The target is the SOS response protein UmuD from Vogesella.

Target sequence: MKLALISRPALAGFPSPAADLPTDELDLNTLLCPDRMATFFLRARGDALIDCGIQDGDLLILNKGLTPRHGDLVVYWQDSGFVVRLLRHSGGKVWLGHRDARQRWRDLPPPSHFDAMLWGVVVGMARQLRRHKGKDDEHAA

Starting binder: GPKLEIDPEILKKQATSFISAVKKNGASKDPKVRIKLKIYLSQARQTPEIPESIIEQLESLLSE

Co-folded model of the target and the binder:
């Protein structure tokens, strides 16, 4: 059902107000990917993101067009890889927080050129619960 | 540490679209654009499925 939740044309003059839906219809593409040109996908690998509720194989859905706000999970490039951090406003400053390997919360100041390194705000996550149809990824591990 | 990666098919599509936009706008010397070119290049070099032509185009834009 890869496209079952999309292909409905948006009506002119209706910028997707949920209050006008005739029933409890949910368009995941409209909800999570309102601007395809600003939407990016990242695959989580390994167990390193379990403290954020992100498991191996999860697909993160990012929106680059959003200005990050307090409480957002953001993904940005640091050194040689993408990192996920919680953006927080505290003490009049912006912090990027995460839980380290010892399960301690760590807040760090944003790196230089953070705006240019920002890949996007995490707006959703997709996890396929019945996914082992070929099991090729498990064999490759 | 945590690893996030772009799926190979998504990387191919997004890198191709980004390369096209950079060429169309003549933006290869913009510092913010060059950071993203370097990120795409790093990801493409780590991804065996990516055609060499994409890596070559990213390198060419960064050499401008």
């Amino acid at each position: 059902m890869k496209l079952a939740l999309i292909s409905r044309p948006a009506l002119a003059g209706f910028p997707s107000p949920a209050a006008d839906l005739p029933t409890d219809e949910l368009d995941l593409n409209t909800l999570l990917c309102p601007d395809r040109m600003a939407t990016f996908f990242l695959r989580a690998r390994g167990d390193a993101l379990i403290d954020c509720g992100i498991q191996d194989g999860d697909l993160l859905i990012l929106n680059k067009g959003l200005t990050p706000r307090h409480g957002d999970l953001v993904v940005y490039w640091q050194d040689s890889g993408f990192v996920v951090r919680l953006l927080r406003h505290s003490g009049g400053k912006v912090w990027l927080g995460h839980r380290d390997a010892r399960q301690r919360w760590r807040d760090l100041p944003p790196p230089s050129h953070f705006d240019a390194m920002l890949w996007g705000v995490v707006v959703g996550m997709a996890r396929q619960l019945r996914r082992h149809k070929g099991k090729d990824d498990e064999h490759a591990a | 540490g945590p690893k996030l990666e772009i799926d190979p098919e998504i990387l191919k599509k997004q890198a191709t679209s980004f390369i096209s936009a950079v060429k169309k706008n003549g933006a290869s010397k913009d510092p913010k654009v060059r950071i993203k070119l370097k990120i795409y290049l790093s990801q493409a070099r780590q991804t065996p499925e990516i055609p060499e032509s994409i890596i070559e185009q990213l390198e060419s834009l960064l050499s401008e």

All structures and binding outcomes here are predictions, with no measurements behind them.

Round 1 changes binder Lys3 to Leu and Leu4 to Gln in the N-terminal loop. Lys3 shares a backbone hydrogen bond with target Arg45, while Leu4 sits among target Leu42, Ala44, Leu49, Leu60, Val75, Phe82 and Val84. The result is a predicted loss against the starting design, which remains the baseline. The variant cannot be placed reliably, plausibly because a polar amide is costly to bury in that hydrophobic pocket, though the edits are not separated.

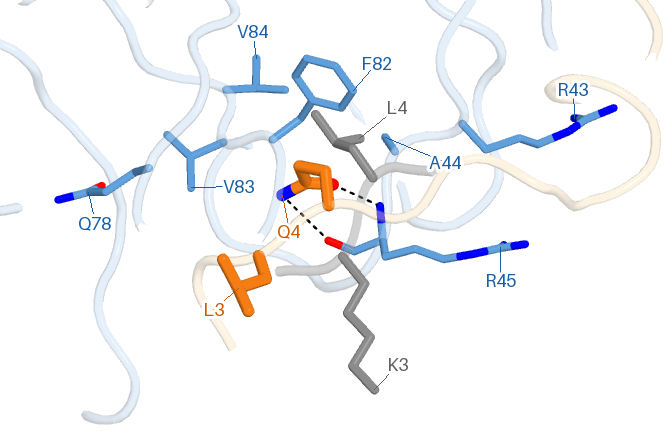
Binder Leu4 to Gln and Lys3 to Leu near target Arg45 and Phe82, with old side chains gray, new ones orange and target residues blue. These views use one predicted model apiece and draw its polar contacts as dashes; a bond that most other predictions lack is treated as absent in the text.

Round 2 makes two edits in the binder's second helix, Lys36 to Ser and Tyr40 to Met. Both original residues touch target Trp119, and Lys36 also hydrogen-bonds to the backbone of target Ala116 and Leu118. A predicted loss follows, with no dependable binding geometry. Shortening one side chain and removing the other's ring may leave the tryptophan poorly covered.

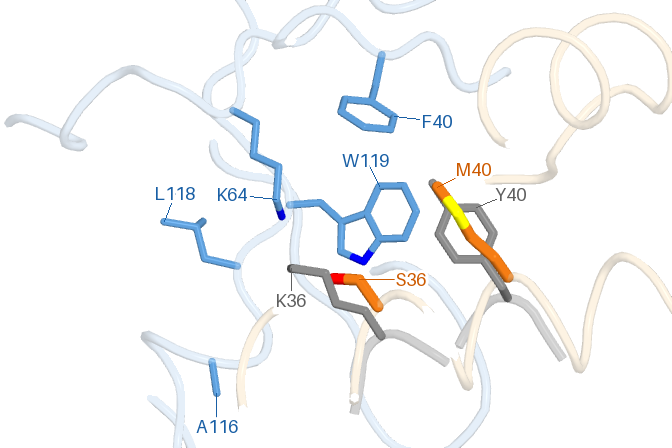
Binder Lys36 to Ser and Tyr40 to Met near target Ala116, Leu118 and Trp119.

Round 3 pairs binder Leu4 to Ile with Lys36 to Met. The leucine fills the hydrophobic pocket, and the lysine reaches the target backbone beside Trp119. This is a predicted loss, and the binder's placement is uncertain. Isoleucine branches closer to the backbone and methionine cannot donate lysine's hydrogen bonds, so either could be responsible.

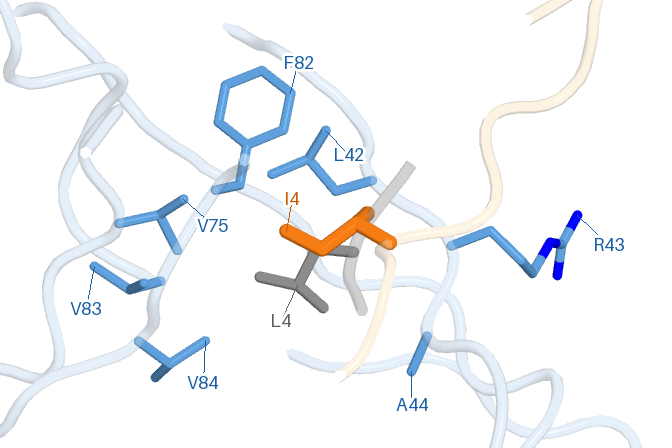
Binder Leu4 to Ile, overlaid on the earlier design's pose, among target Leu42, Val75, Phe82 and Val84.

Round 4 changes binder Glu5 to Asn in the loop and Gln14 to Arg in the first helix. Glu5 forms a salt bridge with target Arg45 and a backbone hydrogen bond with target Arg43; Gln14 rests on target Phe40. The pair gives a predicted loss. No clear interface emerges, perhaps because the binder becomes more positive near an arginine-bearing surface.

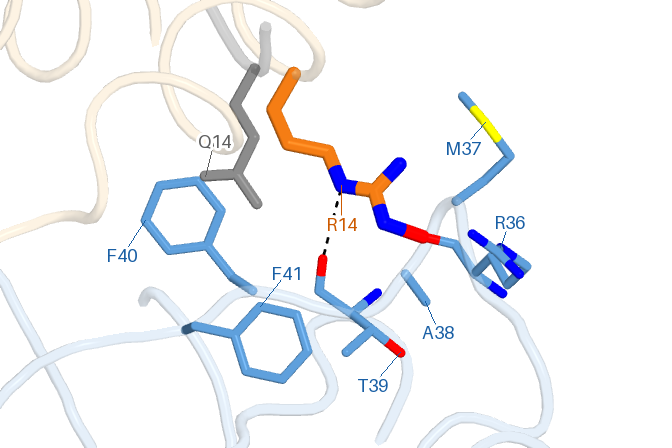
Binder Gln14 to Arg near target Arg36, Phe40 and Phe41.

Round 5 tries binder Lys36 to Tyr alone. Besides its hydrogen bonds and its contact with target Trp119, the lysine lies near the like charge of target Lys64. The edit brings a predicted loss and leaves the docking unresolved. Any relief of repulsion seems outweighed by replacing a flexible hydrogen-bond donor with a bulky ring.

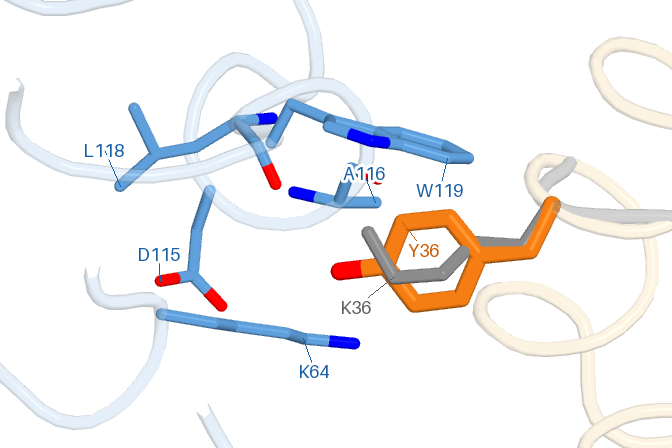
Binder Lys36 to Tyr, overlaid on the earlier design's pose, near target Lys64 and Trp119.

Round 6 changes binder Leu4 to Phe, in the pocket lined by target Leu42, Leu49 and Phe82. It comes out as a predicted loss, without a trustworthy pose. Since phenylalanine is also hydrophobic, the pocket probably selects for size and shape as well.

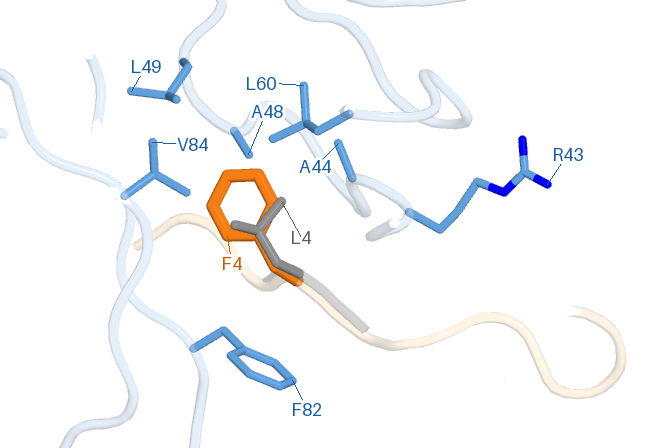
Binder Leu4 to Phe among target Leu49, Leu60, Phe82 and Val84.

Round 7 combines binder Lys3 to Ala with Lys36 to Arg. Lys3 meets target Arg45 through the backbone, and Lys36 contacts target Ala116, Leu118 and Trp119. The outcome is a predicted gain, and both edits enter the baseline. Ala3 keeps the backbone bond. Arg36 lies against target Trp119 and Lys64, despite the like charge, but lacks lysine's hydrogen bonds; binder Pro2 also leaves target Ala48. Arginine's broad, flat end may pack better, or removing a positive charge near target Arg45 may help.

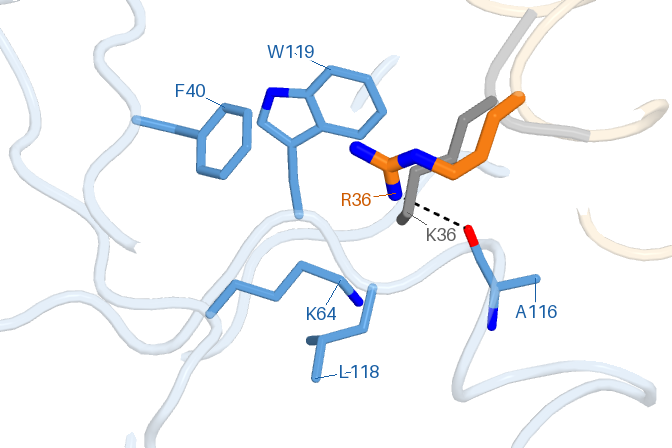
Binder Lys36 to Arg near target Lys64, Ala116, Leu118 and Trp119.

Round 8 changes binder Asp7 to Pro in the loop and Ile35 to Val in the second helix. Asp7 makes a salt bridge with target Arg43, and Ile35 touches target Ala116 and Met117. Together they yield a predicted gain and are carried forward. Pro7 gives up the salt bridge and settles against target Leu42, while Val35 keeps isoleucine's partners. Proline may hold the loop in a shape suited to binding, although this round cannot divide the credit.

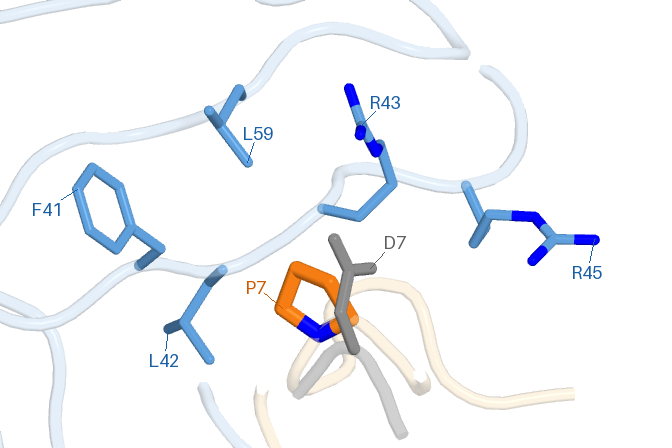
Binder Asp7 to Pro near target Phe41, Leu42 and Arg43.

Round 9 returns binder Pro7 to Asp, replacing the ring that touches target Leu42. The reversal is a predicted loss, even though Asp7 forms salt bridges with target Arg43 and Arg45 and binder Arg36 regains contact with target Lys64. With Val35 unchanged, this isolates a benefit from proline. Its backbone restraint is probably worth more here than the ion pairs.

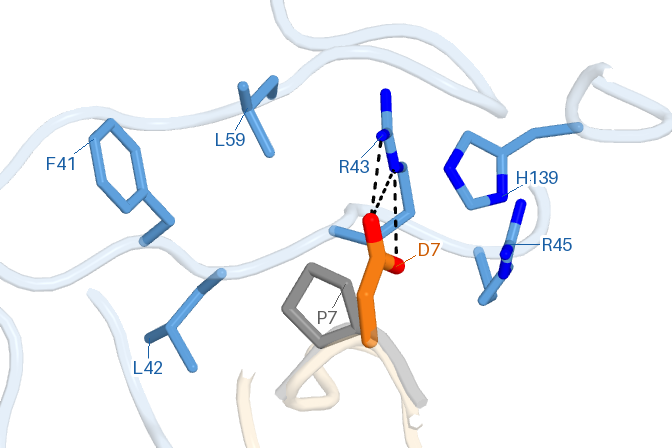
Binder Pro7 to Asp near target Leu42, Arg43 and Arg45.

Round 10 changes binder Pro7 to Ser, again at the contact with target Leu42. The predicted loss is large, and the binder finds no well-defined position. Serine offers neither proline's rigidity nor aspartate's compensating charge, which may explain the steeper drop.

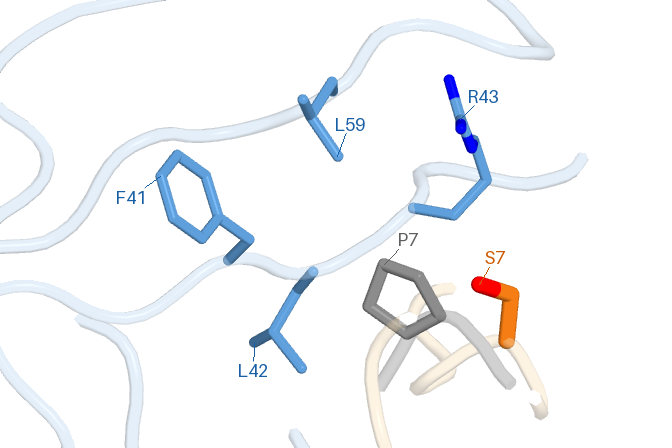
Binder Pro7 to Ser near target Phe41, Leu42 and Arg43.

Round 11 couples binder Pro7 to Asp with Gln43 to Met in the second helix. Pro7 touches target Leu42, and Gln43 touches target Phe82. The combination registers a predicted loss. Asp7 pairs with target Arg43, and Met43 spreads across target Trp77, Phe82 and Trp119. Binder Leu4 and Arg36 add contacts, but binder Ile6 and Ile39 both lose target Phe82. Removing proline could suffice as a cause, though methionine may also displace its neighbours.

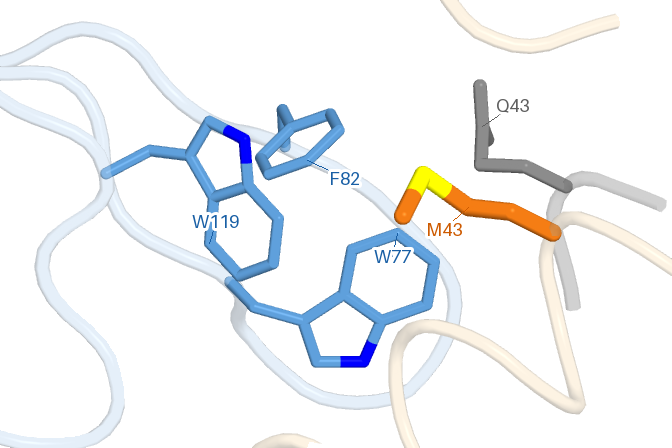
Binder Gln43 to Met beside target Trp77, Phe82 and Trp119.

Round 12 changes binder Lys32 to Glu and Arg36 to Lys. Lys32 only grazes target Asp115 and Ala116, while Arg36 lies on target Trp119. The modelled effect is a loss. Glu32 touches target Ala116, and Lys36 hydrogen-bonds to that residue's backbone while keeping the tryptophan contact, close to target Lys64. Repulsion from target Asp115 or the absence of arginine's broader surface could account for it.

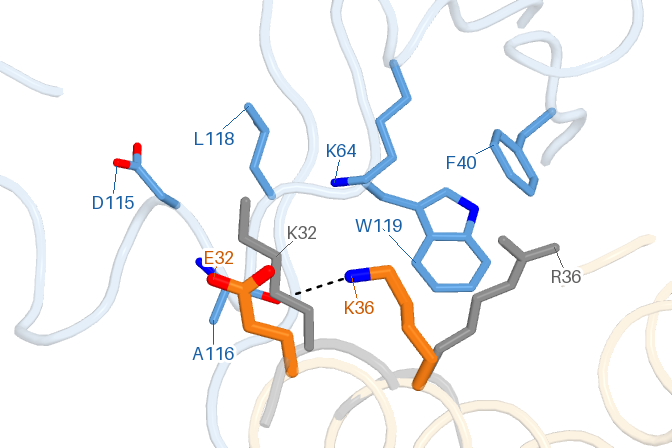
Binder Arg36 to Lys and Lys32 to Glu near target Lys64, Asp115, Ala116 and Trp119.

Round 13 makes the single binder edit Ile39 to Leu, where the second helix meets target Trp77, Phe82 and Trp119. A large predicted loss results, with no reliable arrangement of the complex. The two side chains are the same size, so this aromatic cluster appears sensitive to where the branch falls.

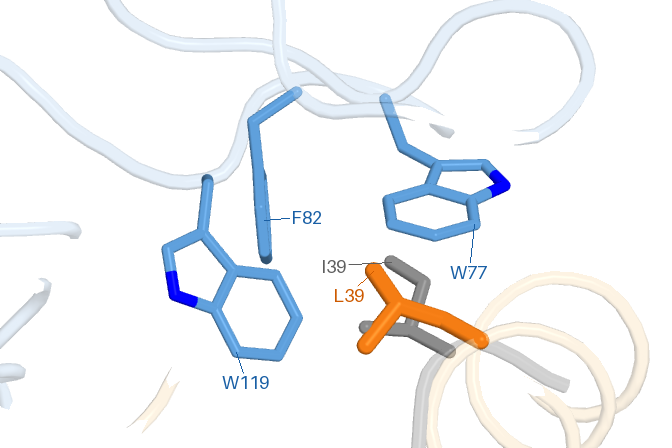
Binder Ile39 to Leu against target Trp77, Phe82 and Trp119.

Round 14 joins binder Leu4 to Phe with Lys32 to Glu. Leu4 occupies the hydrophobic pocket, and Lys32 brushes target Asp115 and Ala116. The pair produces a large predicted loss, and its contacts cannot be read with confidence. A crowded pocket and an acid near target Asp115 may compound each other.

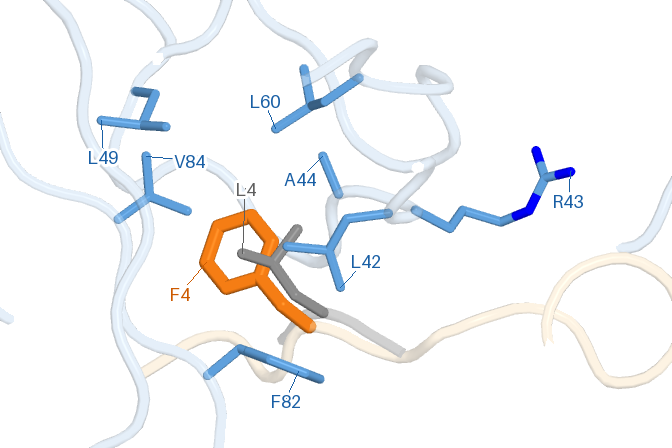
Binder Leu4 to Phe among target Leu42, Leu49, Leu60 and Phe82.

Round 15 changes binder Ile10 to Asp in the first helix, where isoleucine rests on target Phe41. This is a predicted gain, and Asp10 joins the baseline. The aspartate hardly reaches the phenylalanine, so the contacts do not explain the result. One possibility is that a negative charge near the start of the helix stabilizes it.

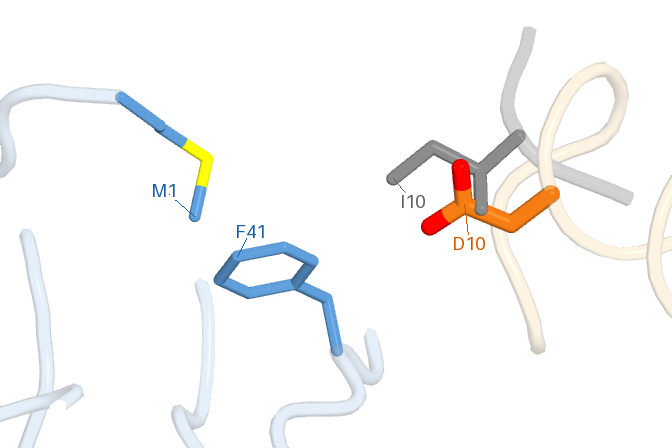
Binder Ile10 to Asp near target Met1 and Phe41.

Round 16 changes binder Ile6 to Met and Pro7 to Asp. In the current baseline, Ile6 contacts target Leu42, Phe82 and Trp119, and Pro7 lies against target Phe41. The prediction is a loss. Met6 only skims target Phe41, Leu42 and Trp119, while Asp7 forms its salt bridge with target Arg43. The loop likely gives up both snug packing and rigidity.

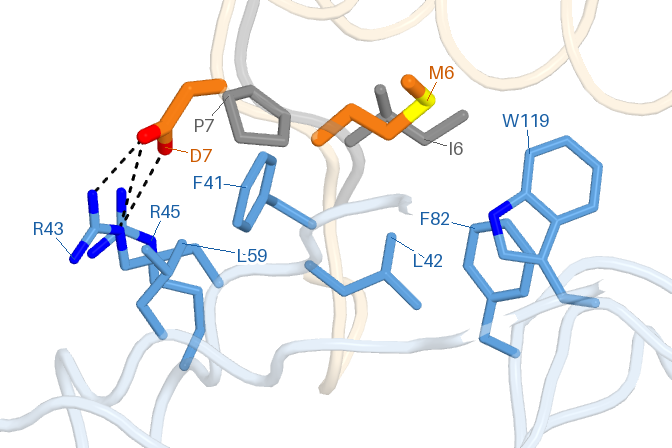
Binder Ile6 to Met and Pro7 to Asp near target Phe41, Leu42, Arg43 and Trp119.

Round 17 tests binder Gln43 to Met by itself, at the contact with target Phe82. It gives a predicted loss. Met43 reaches target Trp77, Phe82 and Trp119, binder Val35 picks up target His113, and binder Arg36 hydrogen-bonds to the backbone of target Ala116 and Leu118. However, binder Ile39 again loses target Phe82, suggesting that its fit matters more than the added contacts.

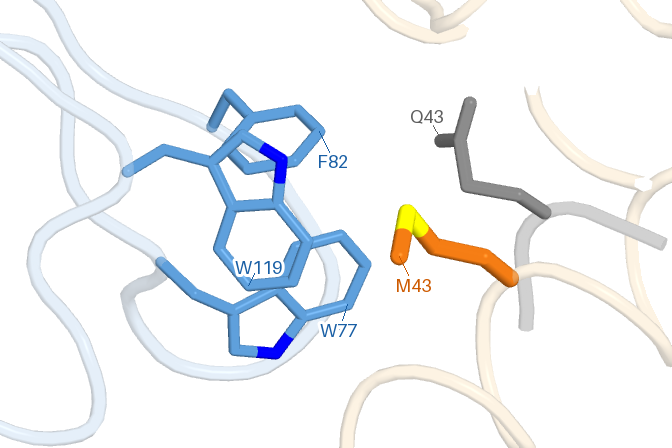
Binder Gln43 to Met with target Trp77, Phe82 and Trp119.

Round 18 changes binder Glu5 to Gln, neutralizing the salt-bridge partner of target Arg45. Predicted binding is essentially unchanged, and the baseline keeps Glu5. Gln5 still lies along that arginine, now hydrogen-bonding to it, and retains the backbone bond to target Arg43. Reach and polarity may therefore count for more than charge, which would also fit the loss involving the shorter asparagine in round 4.

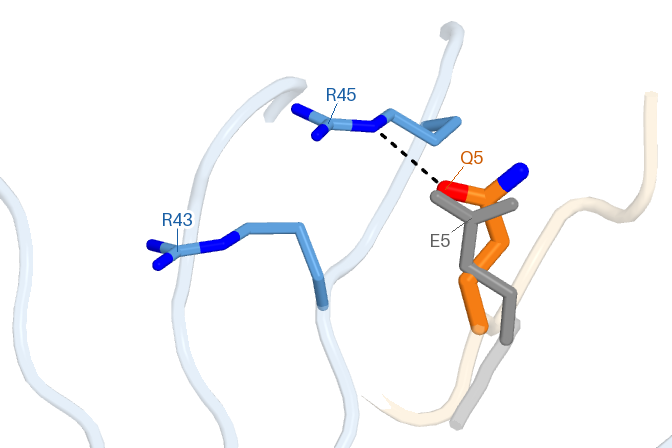
Binder Glu5 to Gln beside target Arg43 and Arg45.

Round 19 combines binder Val35 to Ile with Gln43 to Met. Val35 touches target Ala116 and Met117, and Gln43 touches target Phe82. The variant shows a predicted loss. Ile35 trades target Met117 for His113, Met43 covers the aromatic cluster, and binder Lys32 and Arg36 gain contacts, but binder Ile39 once more parts from target Phe82. Methionine alone already gives a loss, so the contribution of position 35 stays unclear.

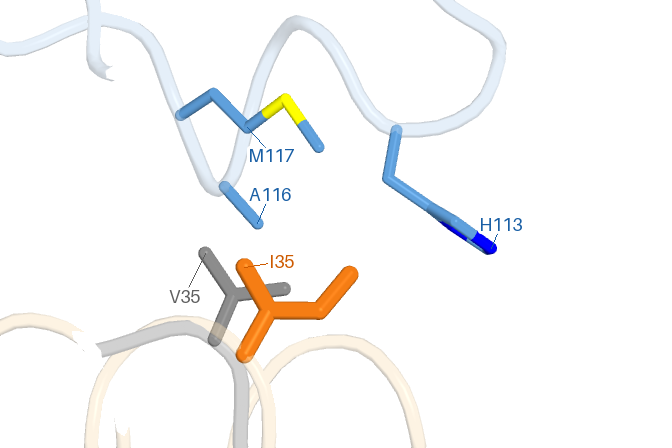
Binder Val35 to Ile near target His113, Ala116 and Met117.

The best design overall is the baseline set in round 15, a large predicted gain over the start. It carries Lys3 to Ala, Asp7 to Pro, Ile10 to Asp, Ile35 to Val and Lys36 to Arg.

Final binder: GPALEIPPEDLKKQATSFISAVKKNGASKDPKVRVRLKIYLSQARQTPEIPESIIEQLESLLSE

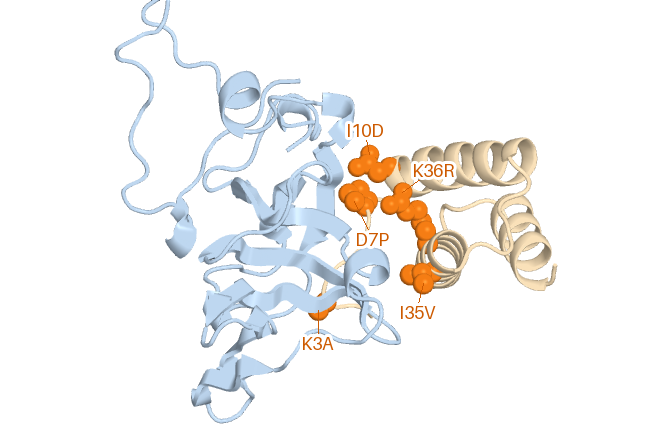
The whole final complex, with the target pale blue, the binder pale orange and side chains that differ from the start as orange spheres.

The predictions favor a binder that grips this target with a loop and a helix. In the loop, binder positions 3 and 5 pair with the backbone of target Arg45 and Arg43. Binder Leu4 fills the hydrophobic pocket, position 5 takes glutamate or glutamine, Ile6 covers target Leu42, Phe82 and Trp119, and position 7 does best as proline. Just beyond the loop, aspartate is preferred to isoleucine at binder position 10.

On the second helix, the predictions favor binder Ile39 against target Trp77, Phe82 and Trp119, flanked by binder Arg36, Tyr40, Ser42 and Gln43. Binder Ala3, Val35 and Arg36 each arrive in a paired edit, so their individual value is unsettled.

The binder edits to avoid on direct comparison are phenylalanine at 4, aspartate or serine at 7, tyrosine at 36, leucine at 39 and methionine at 43. Glutamine or isoleucine at 4, methionine at 6 and glutamate at 32 are disfavored too, though tested only in pairs. Overall, predicted binding seems to depend more on exact hydrophobic shape and a restrained loop than on extra contacts or salt bridges.